Designing a minibinder for a PemK/MazF family toxin

Let us begin with the surface the binder covered. The target, a PemK/MazF family toxin from a type II toxin-antitoxin system, offered a helix near its C-terminus, neighbouring strands and several loops, with hydrophobic side chains bordered by charged ones.

The target sequence: MALKLQKGEVRRTWVPFNDQPSQAKFRPVVVLGWSKFGPGEDAVVLTVPITSFDGQAKPLNGDIELDWKACGLTKKSWARARRVWGVDPKIIDQHYCPGRITSSEMSLILLEIEAMF

The starting binder, 86 residues long: MKKLKKIMRILVRYAWFFMIDDDDDDDDEEVVSFFDYLFYLVVYGGNLGAIKEAVKELNKYRKEFEKTKKGRKFIKMLDEIEKVLQ

The predicted pose of the binder on its target:
């Protein structure tokens, strides 16, 4: 497996809708890490989806505001930490990587994931 | 009270070494992947039995882990998790 993913990178992948899980949207995500030994024998990339201000009224509880310019996004954006999701590395768009979030932003995301427990 | 919460707290404390500061150890890639596996298992599984079995399996490799700084940190983390699981 020759993945070239770094933790904290902004990438794109298919993310299922919460209210329509048979449907998915191709959207930015933050890469948290990946397991080479995940359930089902295939590697799994841990991600959180990024939501941008685009028809949304406000962020949800637990969303982490990103310095969107610093990581190469084009709009005010949040990492939706409470929607952490395991993704097959084969469906990650490795040609899209506008930047990385900061270690501080990563720490906030991890703390918010902890808060779900 | 909640063992799963305590385990997640341990993982987040060790995340600096395995998820955030990853710029100096290509030879520790396997240990980082094992950390990510445990993190995934806790986030999605929530099954203490599965976590116990994963820790038990990983402990078979302690001698290999002892050889690197990240591996020794990983052992320390496993010991903390085992105390919670008892």
């Amino acid at each position: 497996m020759a993945l070239k993913l770094q933790k904290g990178e902004v990438r794109r992948t298919w993310v299922p809708f919460n209210d329509q899980p048979s449907q998915a949207k191709f959207r930015p995500v933050v890469v948290l890490g990946w397991s080479k030994f995940g359930p089902g024998e295939d590697a799994v990339v841990l991600t959180v989806p990024i939501t941008s201000f685009d028809g949304q009224a406000k962020p949800l509880n637990g969303d982490i505001e990103l310095d969107w310019k610093a990581c190469g996004l084009t709009k005010k954006s949040w990492a939706r930490a409470r929607r952490v999701w395991g993704v097959d590395p084969k469906i990650i768009d490795q040609h899209y990587c506008p930047g990385r979030i900061t270690s501080s932003e990563m720490s906030l995301i991890l703390l918010e994931i902890e808060a779900m427990f | 009270m909640k063992k799963l919460k305590k385990i997640m707290r341990i993982l987040v404390r060790y995340a600096w070494f395995f998820m955030i500061d990853d710029d100096d150890d290509d030879d520790d890639e396997e240990v980082v992947s094992f950390f990510d596996y445990l993190f995934y298992l806790v986030v999605y599984g929530g099954n203490l039995g599965a976590i116990k079995e994963a820790v038990k399996e990983l402990n078979k490799y302690r001698k290999e882990f002892e050889k690197t700084k990240k591996g020794r940190k990983f052992i320390k983390m496993l010991d903390e998790i085992e105390k919670v699981l008892q």

All the structures and outcomes here came from a prediction model, and real binding may differ. The binder's first helix lay against target Leu110, Glu114 and Phe117, while its second ran from target Lys36 and Phe37 across Leu46 to Val84. Each variant was made from the best design so far and compared with it, and every mutation was in the binder.

We start with E57L, in the third helix, where Glu57 had no steady contact with the target. The predicted verdict was a setback. Leu57 made no steady contact either, so the contacts did not explain the result, although the binder shifted its position.

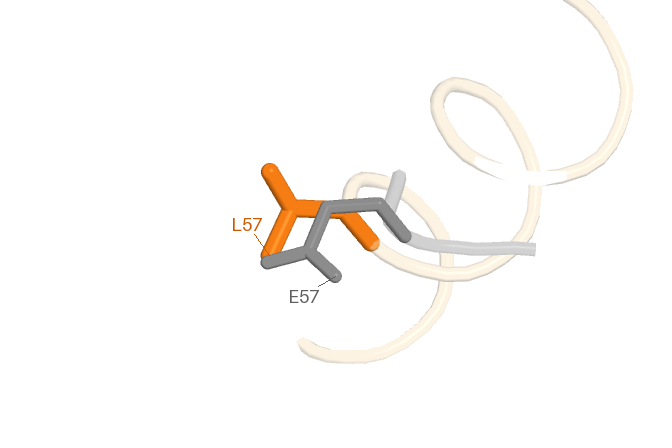
E57L, with no target residue near enough to draw; in the close-ups, old side chains are gray, new ones orange and target residues blue. In every panel, a dashed line is a polar contact in that particular model; the description keeps to bonds found in a majority of the models.

Next came L4D+F34L. Binder Leu4 grazed target Phe117, and Phe34 rested on target Phe37. With this pair, the binder was predicted to hold less tightly. Both replacements kept those contacts, while binder Glu29 switched its salt bridge from target Lys36 to Lys4. A charge beside an aromatic ring may have been unwelcome, but neither mutation was tested alone.

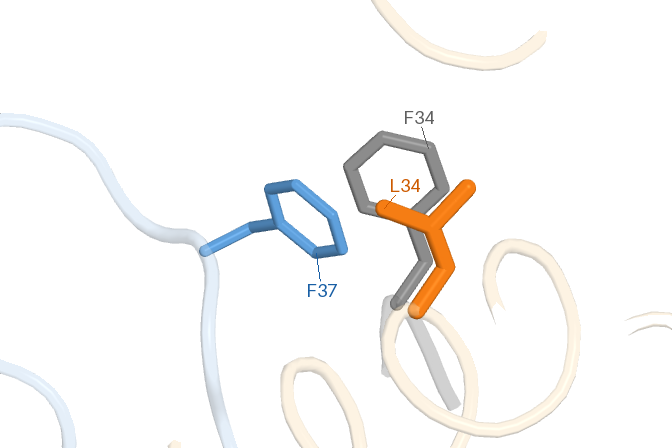
F34L beside target Phe37.

In L4M+M19Q+Y37F, Leu4 was changed along with Met19, which touched target Lys7 and Leu110, and Tyr37, which lay over target Phe37, Gly38 and Pro39. Here, predicted binding got much worse. The model could not place the binder reliably, leaving no contacts to interpret. A polar glutamine next to Leu110 was one possible cause.

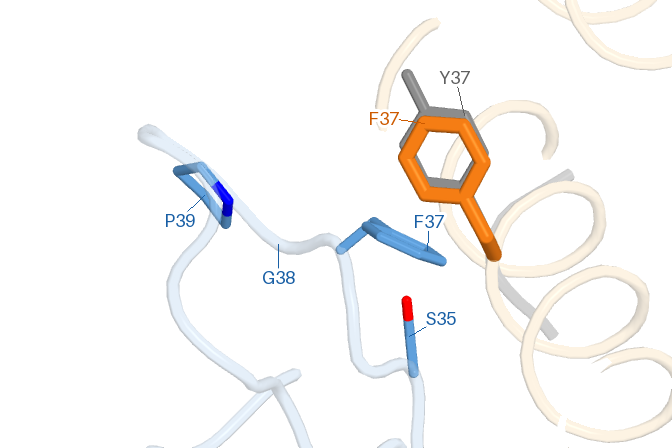
Y37F with target Ser35, Phe37, Gly38 and Pro39.

F39I changed a second-helix residue whose ring sat against target Leu46, Leu110 and Ile113. This variant was expected to bind far less tightly than the starting design. No trustworthy arrangement of the complex emerged. Isoleucine is hydrophobic too, but it is shorter and branches next to the backbone, which probably fitted this spot poorly.

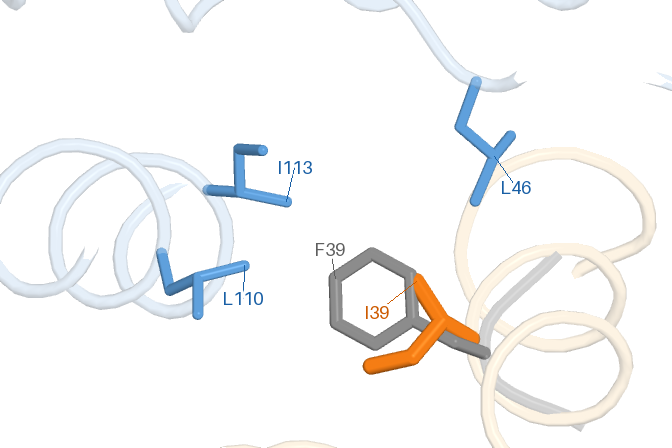
F39I with target Leu46, Leu110 and Ile113.

Then came F34A+D36T+L58I. Binder Phe34 lay on target Phe37, and Leu58 had no steady contact. Asp36 sat against target Gly33 and Trp34, with a salt bridge to Lys7 and a hydrogen bond to the Trp34 backbone. The prediction amounted to an improvement, and all three mutations were carried forward.

Thr36 gave up those polar bonds but fitted along target Gly33, Trp34 and Ser35, and binder Ser33 gained hydrogen bonds to Ser35. Ala34 only brushed Phe37, Ile58 made no steady contact, and binder Arg9 stopped resting on target Glu114. Perhaps a small, uncharged residue lay more comfortably against the strand, though the credit belonged to the set.

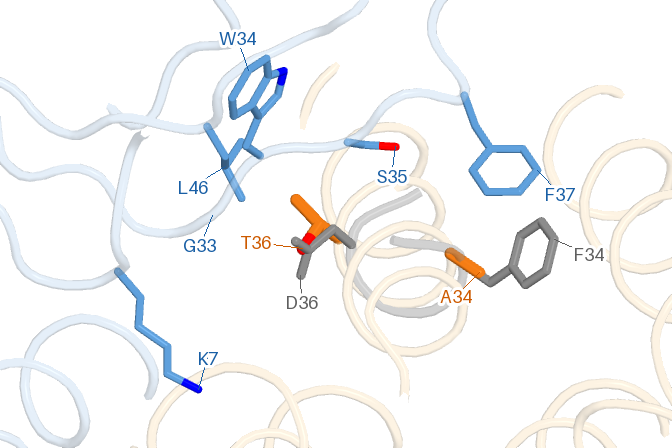
D36T and F34A with target Lys7, Gly33, Trp34, Ser35, Phe37 and Leu46.

Y44Q followed. Tyr44 had originally hydrogen-bonded to the target backbone from Val84 to Gly86, but by now had no steady contact. With Y44Q, the binder appeared in the model to bind more tightly, and this became the best design so far. Gln44 made no steady contact either, but neighbouring Val43 now reached target Phe117. Removing an idle, bulky ring may have let the helix settle.

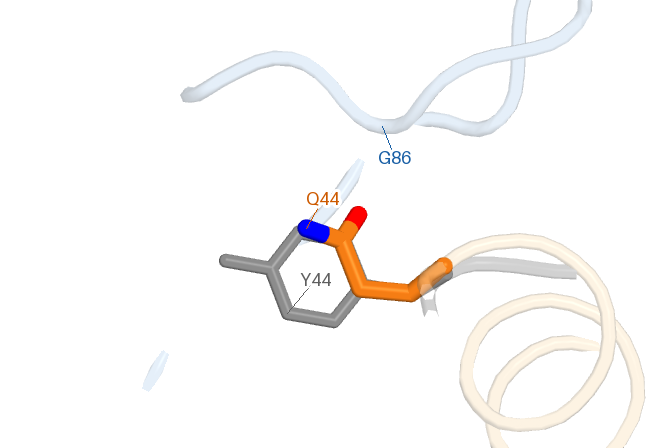
Y44Q near target Gly86.

G46R altered a loop glycine with no steady hold on the target. Predicted binding stayed about where it was, and the mutation was not kept. The arginine found no partner, and the contact between binder Val43 and target Phe117 was lost at no evident cost.

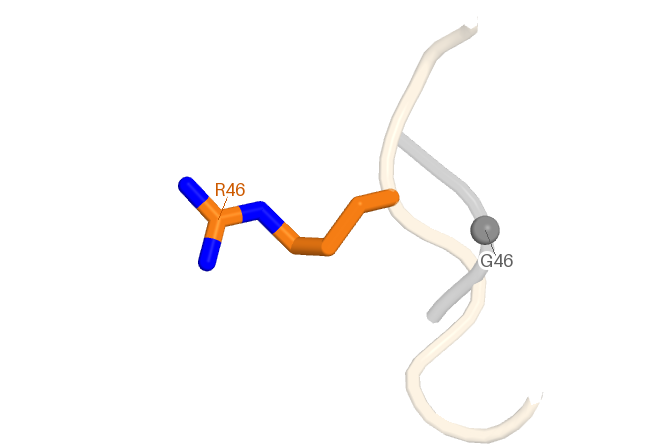
G46R, with no target residue close enough to draw.

Now consider I20L+Y40I+E57L. Binder Ile20 lay along target Ser103, Met106, Ser107 and Leu110, Tyr40 covered target Val44, Leu46 and Gly86, and Glu57 had no steady contact. The variant was expected to bind less tightly than the best design so far. Leu20 stayed on the target helix, Ile40 lost Gly86, and Leu57 reached target Phe37. The smaller residue at 40 may have hurt, but E57L had already been unfavorable alone.

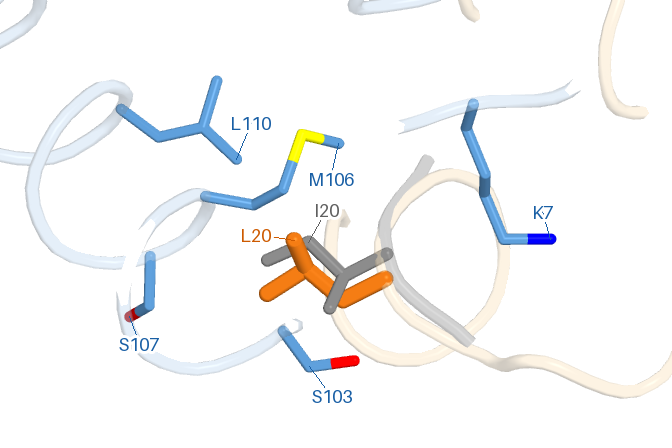
I20L with target Lys7, Ser103, Met106, Ser107 and Leu110.

L4T+F39I+V43A changed Leu4, at the fringe of target Phe117, Phe39, on target Leu46, Leu110 and Ile113, and Val43, on target Val84 and Phe117. The computed result was a large setback. Thr4 had no steady contact, Ile39 kept only Leu46, and Ala43 scarcely reached its partners. Hydrophobic packing thinned in several places, although F39I alone might have been enough to account for the loss.

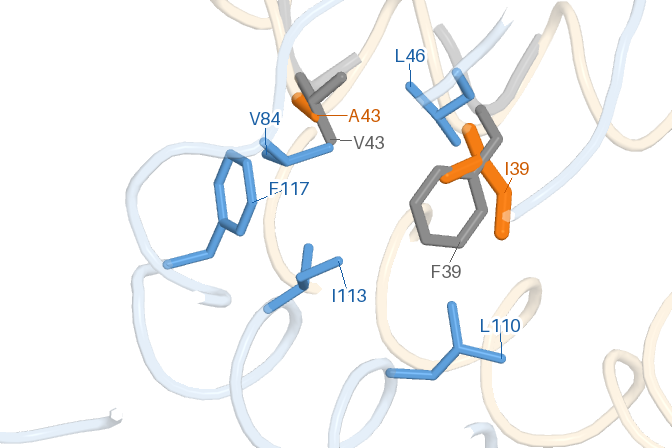
V43A and F39I with target Leu46, Val84, Leu110, Ile113 and Phe117.

I20L was then tried by itself, replacing the isoleucine that ran from target Ser103 to Leu110. With it, the binder was predicted to hold about as tightly, and Ile20 was retained. Leu20 touched Met106, Ser107 and Leu110, and its backbone hydrogen-bonded to Ser103. Either hydrophobic shape seemed acceptable, which pointed to Y40I, E57L or both in the earlier combination.

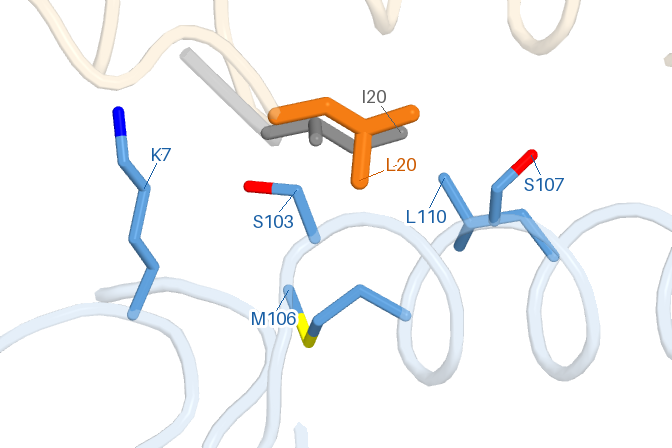
I20L alone, with target Lys7, Ser103, Met106, Ser107 and Leu110.

In E30A+T36S+F39I, binder Glu30 had been skimming target Phe37, Thr36 lay along target Gly33 to Ser35, and Phe39 spanned target Leu46, Leu110 and Ile113. This time, modelled binding got worse. Ala30 had no steady contact, Ser36 kept the threonine's partners, and Ile39 again held only Leu46. Given its history, F39I was the likeliest cause.

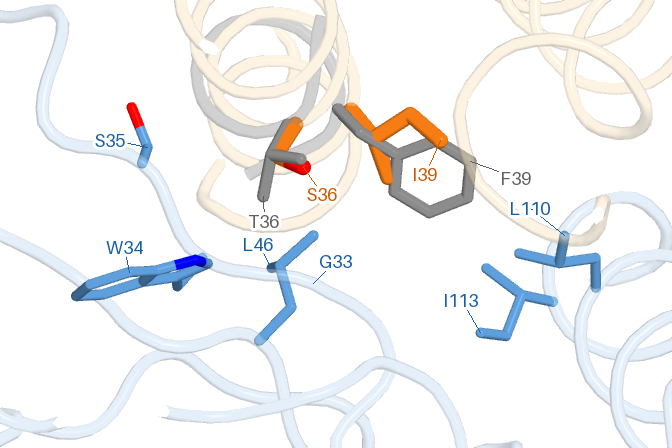
T36S and F39I with target Gly33, Trp34, Ser35, Leu46, Leu110 and Ile113.

Next was A15K+T36Y+I58V. Binder Ala15 lightly touched target Leu110, Thr36 sat against the target strand, and Ile58 by now rested on target Phe37. This variant was expected to bind far less tightly, and the model found no dependable placement for it. A tyrosine may have been too big to lie against the strand, or a lysine ill suited to Leu110; the two could not be separated from each other or from I58V.

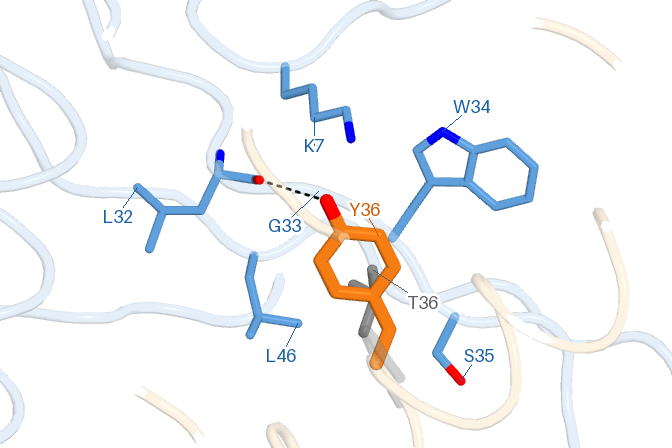
T36Y with target Lys7, Leu32, Gly33, Trp34, Ser35 and Leu46.

F39L returned to the ring that touched target Leu46, Leu110 and Ile113. The prediction came out as a neutral change, so Phe39 stayed. Leu39 kept only Leu46, just as isoleucine had, while binder Met8 picked up Ile113. So the lost contacts alone could not explain isoleucine's poor showing. Leucine branches farther from the backbone and is more at home in a helix, which may have been the difference.

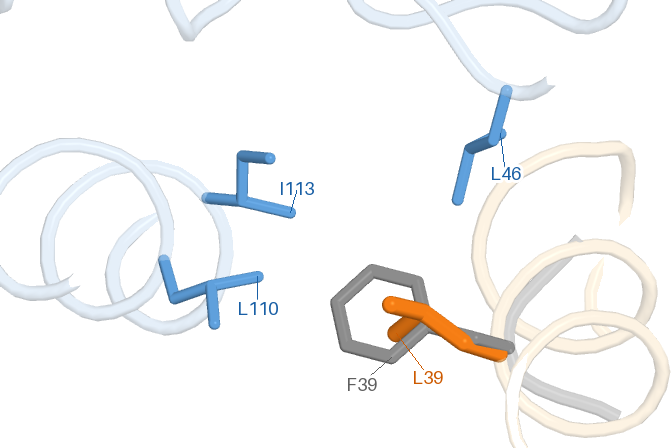
F39L with target Leu46, Leu110 and Ile113.

I20N put an amide where isoleucine had covered target Ser103, Met106, Ser107 and Leu110. With I20N, the modelled binder held less tightly. Asn20 kept Met106 and hydrogen-bonded to Ser107, but lost Ser103 and Leu110. Since leucine had been tolerated, the likely lesson was that a hydrogen bond could not replace hydrophobic cover here.

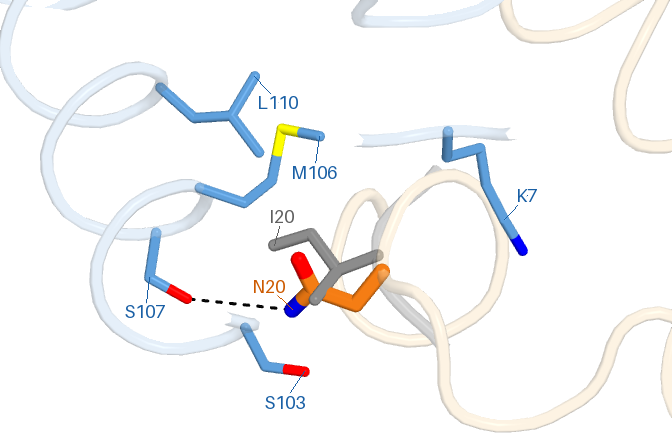
I20N with target Lys7, Ser103, Met106, Ser107 and Leu110.

D24I+F74L changed Asp24, in the acidic loop after the first helix, and Phe74, in the fourth helix. Neither had a steady target contact. For this pair, predicted binding got better, and both were carried forward. Ile24 leaned on target Lys7, and binder Asp22 gained a salt bridge to that lysine, while Leu74 stayed off the interface. A lysine offers a greasy stem as well as a charged tip, and the loop may now have used both, though an indirect effect of F74L remained possible.

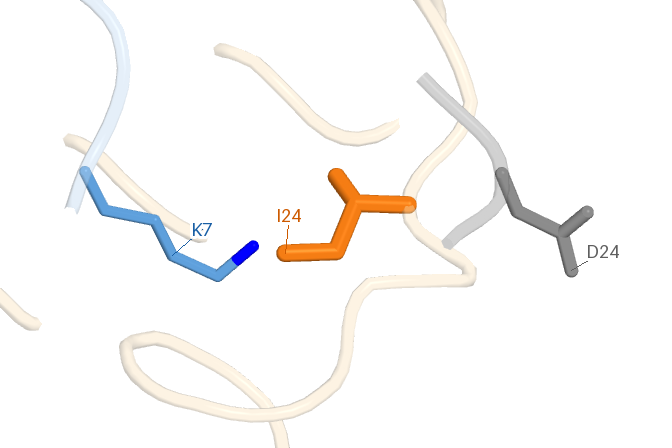
D24I beside target Lys7.

In M19P+E30D, binder Met19 had been lying on target Leu32 and Leu110, and Glu30 at the edge of target Phe37. The variant was expected to bind much less tightly than the best design so far. Pro19 had no steady contact, and neighbouring Ile20 lost target Ser103, Ser107 and Leu110. A salt bridge from Asp30 to target Lys36 and some new contacts elsewhere did not compensate. Proline lacks a backbone amide hydrogen and probably distorted the end of the first helix.

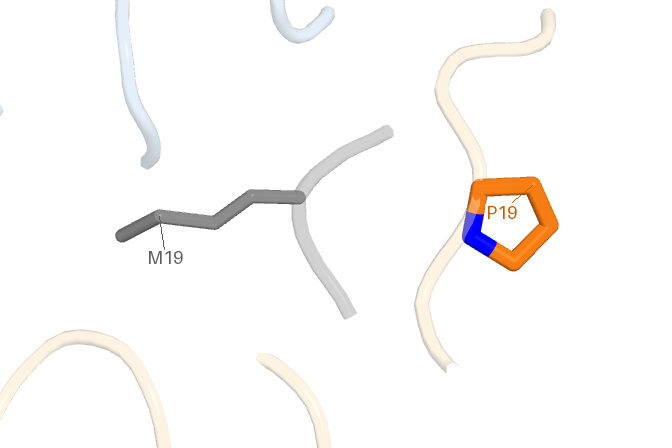
M19P, with the old binder laid onto the new pose and no target residue close enough to draw.

D26E lengthened an acidic residue at the start of the second helix that had no steady target contact. In summary, the predicted change was neutral, and it was not adopted. Glu26 found no partner either, as one might expect of a conservative swap off the interface.

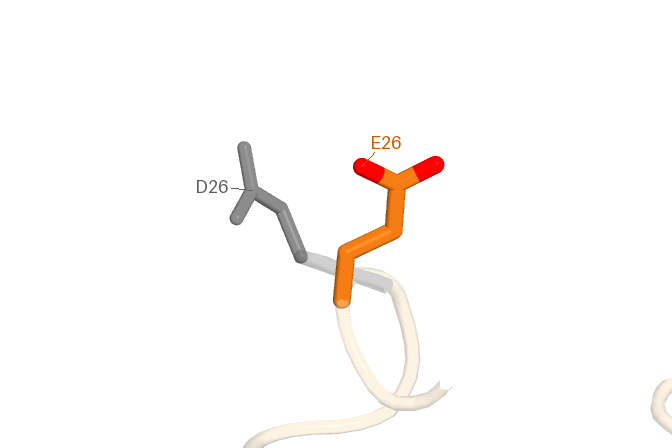
D26E, with no target residue within drawing range.

Then there was D22A+E29D+Y40N. Binder Asp22 formed salt bridges with target Lys7 and Arg100, Glu29 grazed target Lys4, and Tyr40 covered target Val44, Leu46 and Gly86. With these mutations, the binder was predicted to hold less tightly. Ala22 lost the salt bridges, Asp29 had no steady contact, and Asn40 kept only Leu46. Binder Asp21 also lost its backbone hydrogen bond to Lys7, although Val12 and Ile20 gained packing on the target helix. Lost charge pairing and lost aromatic cover were both plausible causes.

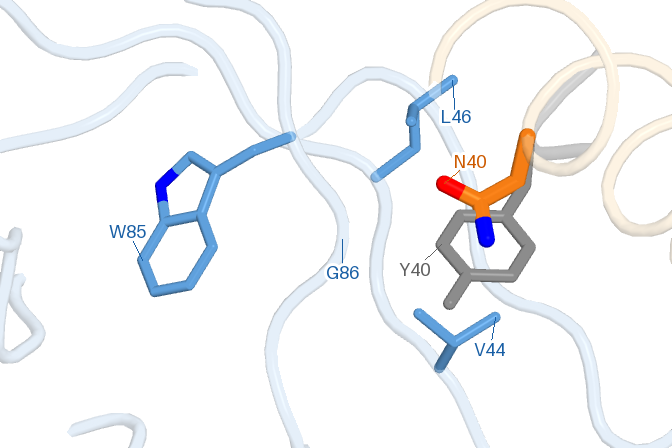
Y40N with target Val44, Leu46, Trp85 and Gly86.

The best design overall was therefore D24I+F34A+D36T+Y44Q+L58I+F74L. It was predicted to bind far better than the start, with a confidently modelled interface.

Its sequence: MKKLKKIMRILVRYAWFFMIDDDIDDDDEEVVSAFTYLFYLVVQGGNLGAIKEAVKEINKYRKEFEKTKKGRKLIKMLDEIEKVLQ

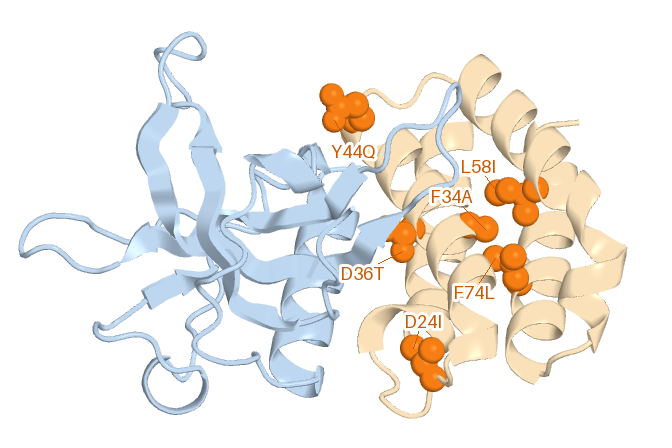
The final complex, with the target pale blue, the binder pale orange and the side chains that differ from the start as orange spheres.

So what did this target want? Above all, the predictions favored hydrophobic cover of target Leu46 and the helix bearing Leu110. That meant phenylalanine or leucine at binder position 39 and isoleucine or leucine at 20, the best-supported preferences because they were tested singly. Binder Met19, Tyr37, Tyr40 and Val43 also carried the interface, and variants replacing them fared worse, though always with other mutations present. Binder Leu4, Lys5, Met8 and Val42 surrounded target Phe117, while Ala34, Ile58 and Tyr61 joined Tyr37 around target Phe37.

The predictions also favored glutamine over tyrosine at binder position 44. On evidence from combinations only, they favored a small, uncharged residue at 36, against the target strand, and an acid at 22 with a hydrophobic residue at 24, beside target Lys7. They argued against isoleucine at 39, asparagine at 20 and leucine at 57 and, less certainly, against proline at 19, a bulky ring at 36 and smaller side chains at 40 and 43.